# A nanobody against a cytochrome c domain

The target was a sequence from an Acidobacteriota bacterium's Planctomycete-type cytochrome c domain-containing protein, and the binder was a 126-residue nanobody. All structures and binding changes were computed, not measured.

Target: MNDIKPIMDSNCIMCHGGPSPTAGRDFSTYAGVMTVVTPGDPNSRLIQMTRTGGAMHFYLNPNPDVRAQTIYDWIVTYAAPEQ

Starting nanobody: QVQLQESGGGLVAAGGSLRLSCAASGNIDIIDIYGWYRQAPGKERELVASILSSGRTAYADSVKGRFTISRDNAKNTVYLAMASLKPEDTAVYYCAAADLFRPTSGKPSYNGFDYWGQGTQVTVSS

Numbering runs sequentially along each chain. Initially, CDR2 and the nearby framework rested against target Phe58 and Tyr59, while CDR3 reached target Arg45, Met49, Met56 and neighbouring loops. Each trial altered the reference, the best design so far.

## Trial 1: Leu100Glu, Phe101Glu, Arg102Gln

In CDR3, Leu100 had touched target Met49 and Met56, Phe101 target His16, Arg25 and Phe27, and Arg102 target Arg45. Bearing these swaps, the binder was predicted to bind far less strongly. No reliable pose emerged. Replacing hydrophobic contacts with charges probably outweighed any relief of arginine repulsion.

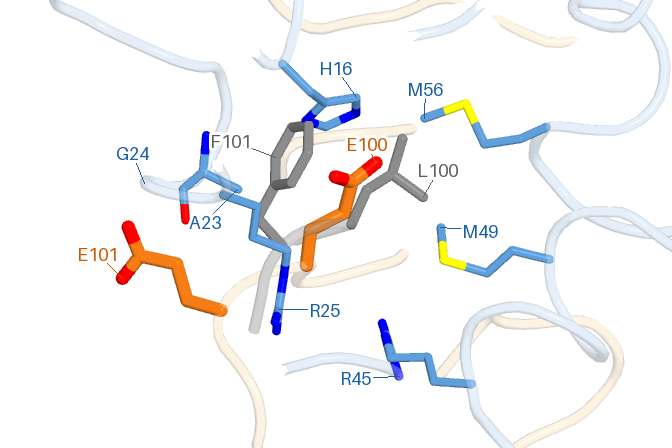
Leu100Glu and Phe101Glu (old side chains gray, new orange) beside target Arg25, Met49 and Met56 (blue). In every panel, a dashed line is a polar contact in that particular model; the text counts only contacts that most of the models share.

## Trial 2: Ala58Phe, Tyr59Lys, Asp99Leu

In CDR2, Ala58 had rested against target Phe58 and Tyr59, and the binder's own Tyr59 had grazed target Phe58. The backbone of CDR3's Asp99 had hydrogen-bonded to target Arg45. The combination hurt predicted binding and left the pose uncertain. Crowding at binder position 58 was one possible cause.

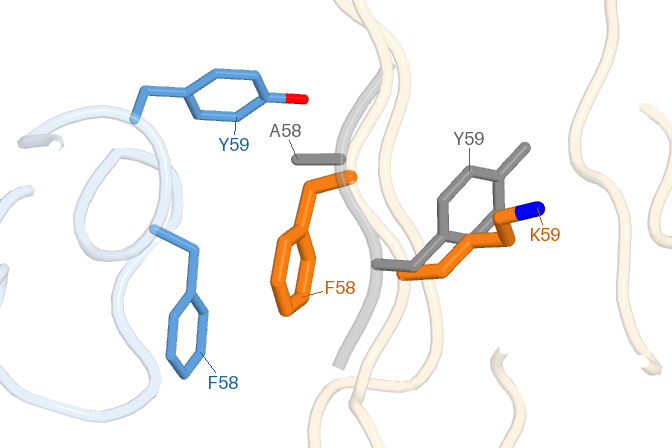
Ala58Phe and Tyr59Lys near target Phe58 and Tyr59.

## Trial 3: Leu100Thr

Leu100 had nestled against target Met49 and Met56. This variant was expected to bind worse, and its placement was unresolved. Threonine's hydroxyl probably suited the nonpolar methionines poorly.

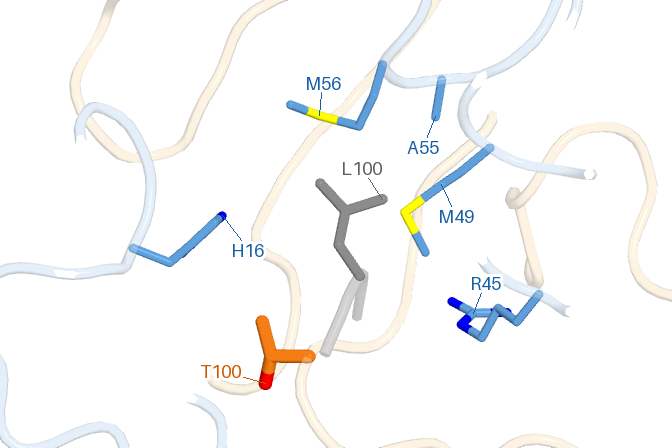
Leu100Thr, laid onto the reference pose, near target Met49 and Met56.

## Trial 4: Leu52Ile, Arg56Phe, Ser109Leu

CDR2's Leu52 and Arg56 had flanked target Tyr59, with Leu52 also touching target Cys15. CDR3's Ser109 had hydrogen-bonded to target Arg45. With these swaps, computed binding was far weaker. No dependable pose showed why, though leucine lacks serine's hydrogen-bonding hydroxyl.

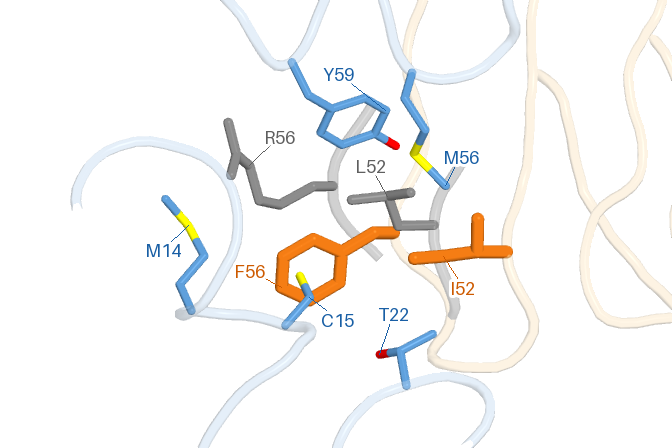
Arg56Phe and Leu52Ile near target Cys15 and Tyr59.

## Trial 5: Ser50Ala, Leu52Lys, Asp114Gly

CDR2's Ser50 had hydrogen-bonded to target Tyr59, beside Leu52, and CDR3's Asp114 had formed a salt bridge with target Arg45. The change severely hurt predicted binding, leaving no trustworthy pose. The missing hydroxyl, the new lysine charge or the missing carboxylate could each have contributed.

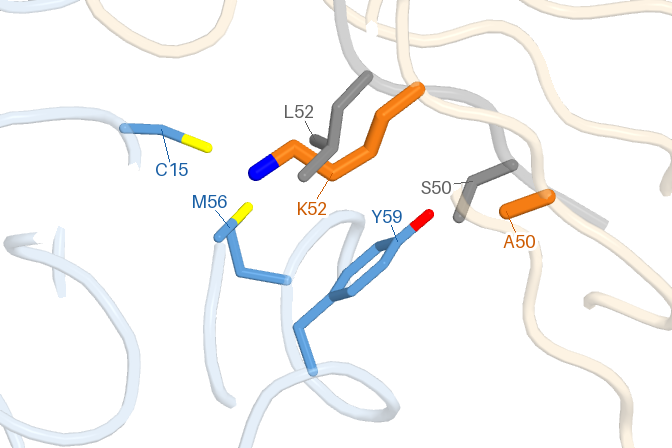
Leu52Lys and Ser50Ala near target Cys15 and Tyr59.

## Trial 6: Ser50Arg

Ser50 had held target Tyr59 through both backbone and side chain. The arginine variant was modelled as binding far worse and could not be placed reliably. This close contact probably needed a small polar residue.

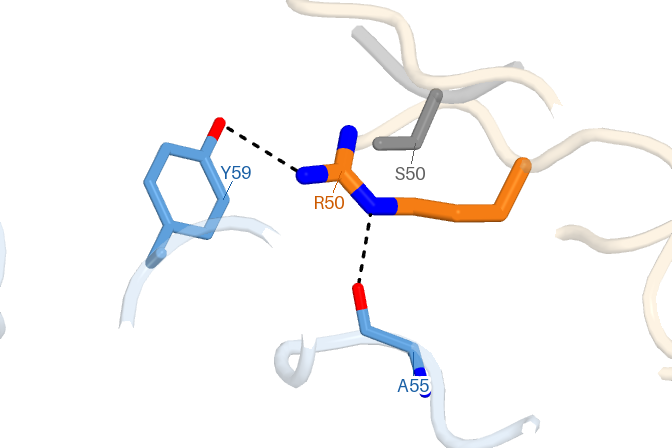
Ser50Arg near target Ala55 and Tyr59.

## Trial 7: Asn111His

CDR3's Asn111 had lain along target Gly53 and Gly54, hydrogen-bonding to target Arg51 and the backbones of Gly53 and Ala55. Bearing histidine, the binder was predicted to bind less strongly. The pose was uncertain, and the contacts did not explain the loss.

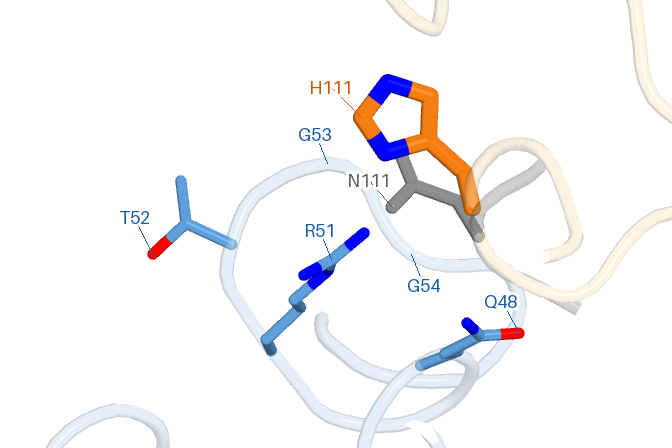
Asn111His near target Arg51, Gly53 and Gly54.

## Trial 8: Leu100Asp

Leu100's hydrocarbon side chain had met target Met49 and Met56. The swap greatly hurt computed binding and gave no convincing pose. Burying a carboxylate against methionines probably cost even more than burying threonine's hydroxyl.

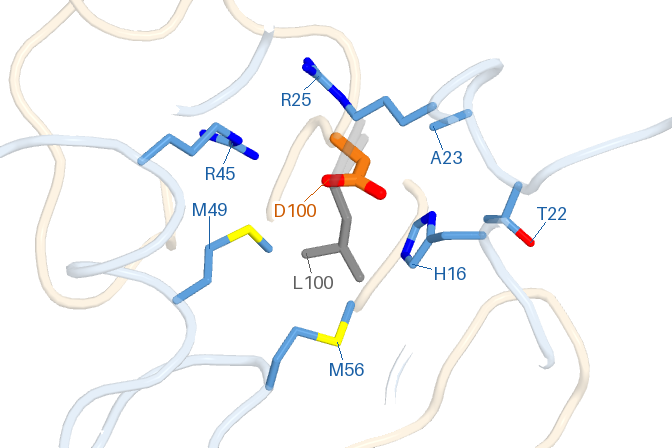
Leu100Asp near target Arg45, Met49 and Met56.

## Trial 9: Leu52Gln, Gly112Ser, Phe113Ser

Leu52 had touched target Cys15 and Tyr59. In CDR3, Gly112's backbone had hydrogen-bonded to target Arg45, and Phe113 had covered target Ala55. This variant was expected to bind far worse, with no settled pose. Lost hydrophobic surface or restricted backbone freedom may have been responsible.

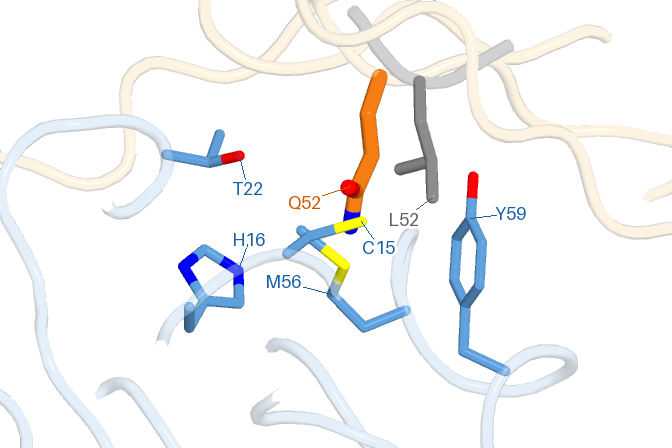
Leu52Gln near target Cys15 and Tyr59.

## Trial 10: Thr104Gln

CDR3's Thr104 had paired backbones with target Thr35, and had touched target Val36 and hydrogen-bonded to its backbone. Bearing glutamine, the binder was predicted to bind more strongly and became the reference.

Gln104 kept the pairing and the Val36 contact, reached target Ser44, and hydrogen-bonded to the backbone of target Arg45 instead. Its longer polar side chain probably made the difference, despite the loss of Gly112's bond to Arg45.

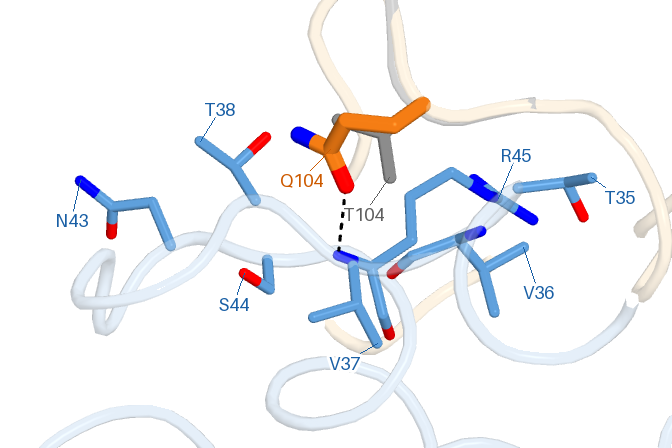
Thr104Gln near target Thr35, Val36, Ser44 and Arg45.

## Trial 11: Leu100Val

Leu100 still lay against target Met49 and Met56. The change was about neutral for predicted binding and was not adopted.

Val100 touched both methionines. Its backbone and Gly112's gained hydrogen bonds to target Arg45, while Ser109 lost its bond and Gln104 traded target Ser44 for Val37 and Thr38. Since valine resembles threonine in shape, nonpolar character appeared to matter more here than length.

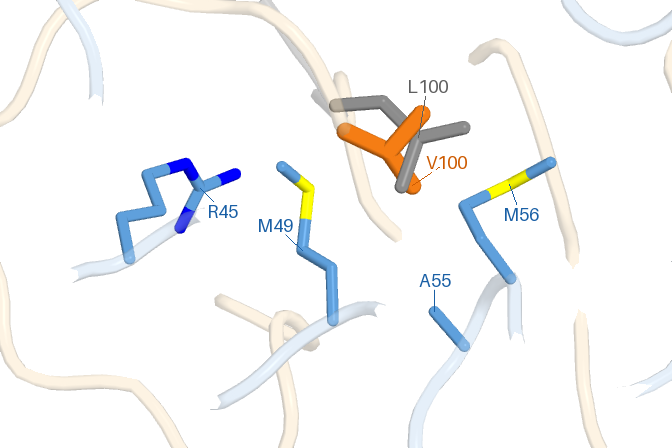
Leu100Val near target Arg45, Met49 and Met56.

## Trial 12: Asp32Thr, Leu100Val, Tyr110Glu

In the reference, CDR1's Asp32 had formed a salt bridge with target Arg25, Leu100 had touched the methionines, and CDR3's Tyr110 had lacked a steady contact. This variant was modelled as binding better, and all three swaps were carried forward.

Val100 kept the methionine contacts, Thr32 only brushed target Arg25, and Glu110 grazed target Gln48 and Arg51. Asp99 now paired with Arg25, and Gly112 regained its bond to target Arg45. Glutamate may have suited the nearby positive charge, but no single swap could be credited.

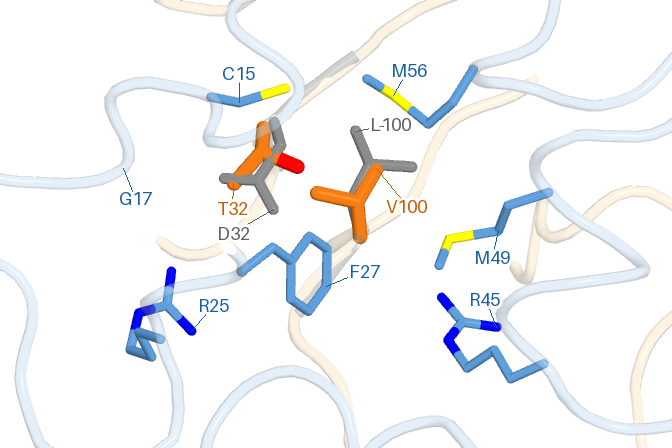
Leu100Val and Asp32Thr near target Arg25, Met49 and Met56.

## Trial 13: Asp99Phe

Asp99 had made a salt bridge with target Arg25 and a backbone hydrogen bond to target Arg45. Bearing phenylalanine, the binder was predicted to bind less strongly.

The backbone bond survived, but the salt bridge vanished, Phe101 left target Arg25, and framework Leu47 left target Gly53. The negative charge had probably helped hold Arg25 against the loop.

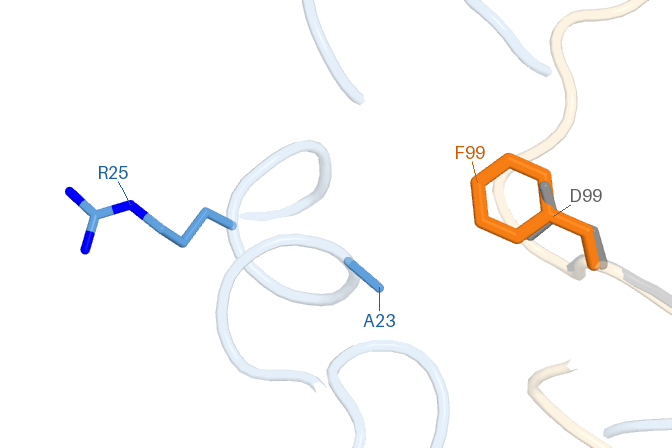
Asp99Phe near target Ala23 and Arg25.

## Trial 14: Asn111Trp

Asn111 had hydrogen-bonded to target Arg51, lain along Gly53 and Gly54, and paired backbones with Ala55. The swap was roughly neutral for computed binding, so the reference stood.

Trp111 kept the glycine contacts and backbone pairing but not the Arg51 bond. Ser109 also released target Arg45, and Gln104 left target Ser44. The broad ring may have compensated by covering the glycines, although the contacts did not explain why histidine had fared poorly in the earlier background.

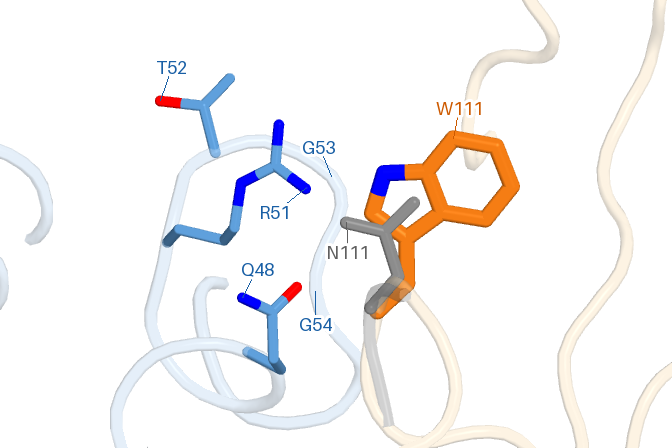
Asn111Trp near target Arg51, Gly53 and Gly54.

## Trial 15: Arg56Val, Arg102Tyr, Pro103Ile

Arg56 had touched target Tyr59. Arg102 had lain against target Arg45 despite their like charges, hydrogen-bonding to it through its backbone, and Pro103 had skimmed target Thr35, Val36 and Arg45. This variant was expected to bind far worse.

Val56 still met target Tyr59, but Tyr102 and Ile103 made only glancing contacts. Asp99 lost its salt bridge, Val100 left target Met56, and Gln104 lost its backbone pairing. These scattered losses suggested a reshaped CDR3, perhaps because proline's rigidity was gone.

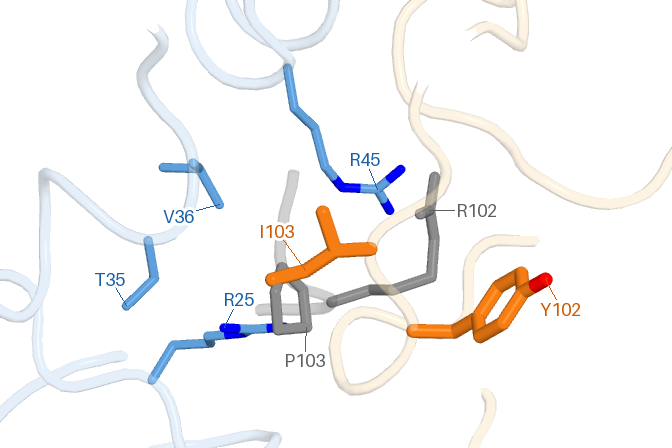
Arg102Tyr and Pro103Ile near target Arg25, Thr35, Val36 and Arg45.

## Trial 16: Gln104Tyr

Gln104 had paired backbones with target Thr35, touched Val36 and Ser44, and hydrogen-bonded to Arg45's backbone. With tyrosine, the binder was predicted to bind less strongly.

Tyr104 kept the pairing and lay against target Val36, Thr38 and Arg45, but lost the Ser44 contact and the bond to Arg45. Aromatic contact apparently could not replace a well-placed amide.

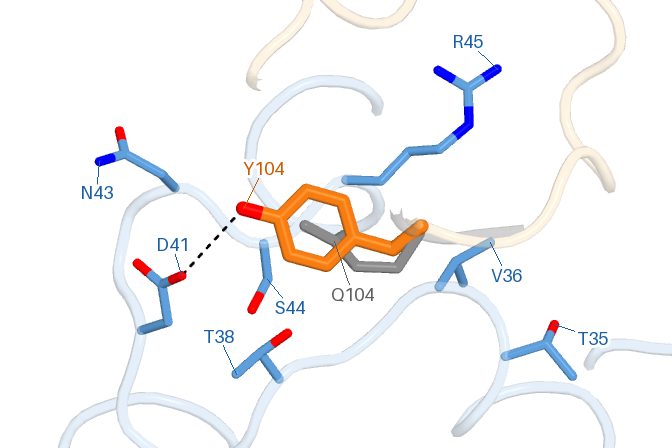
Gln104Tyr near target Thr35, Val36, Thr38 and Arg45.

## The final design and what the target wants

The best design came from trial 12 and carried Asp32Thr, Leu100Val, Thr104Gln and Tyr110Glu. Its predicted binding was far better than the start's, with moderate confidence in the interface.

Final nanobody: QVQLQESGGGLVAAGGSLRLSCAASGNIDIITIYGWYRQAPGKERELVASILSSGRTAYADSVKGRFTISRDNAKNTVYLAMASLKPEDTAVYYCAAADVFRPQSGKPSENGFDYWGQGTQVTVSS

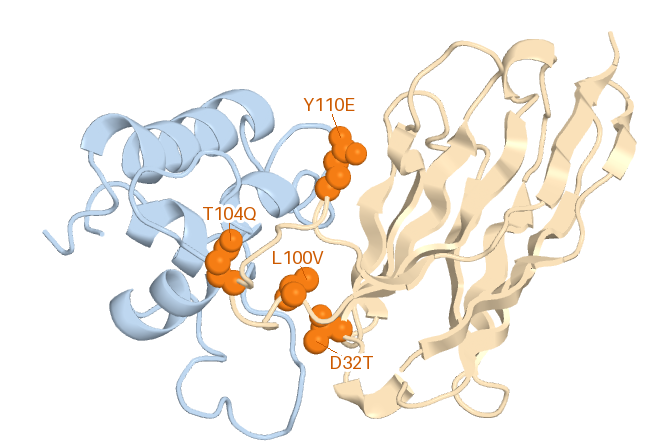
The final complex, with the target pale blue, the binder pale orange and changed side chains as orange spheres.

The predictions favored a nonpolar leucine or valine at binder position 100 against target Met49 and Met56, aspartate at 99 facing target Arg25, and glutamine at 104 reaching the backbone of target Arg45. They also favored the small, polar Ser50 beside target Tyr59. Along the target's glycines, position 111 accepted asparagine or tryptophan.

Binder Leu52, Ala58, Phe101 and Phe113 supplied further nonpolar contact, while Arg102, Ser109, Gly112 and Asp114 surrounded target Arg45. These residues and Pro103 were changed only in combinations, so the case for keeping them was less direct, as was the case for Thr32 and Glu110.

The predictions disfavored polar or acidic side chains at binder position 100, arginine at 50, phenylalanine at 99, tyrosine at 104 and histidine at 111.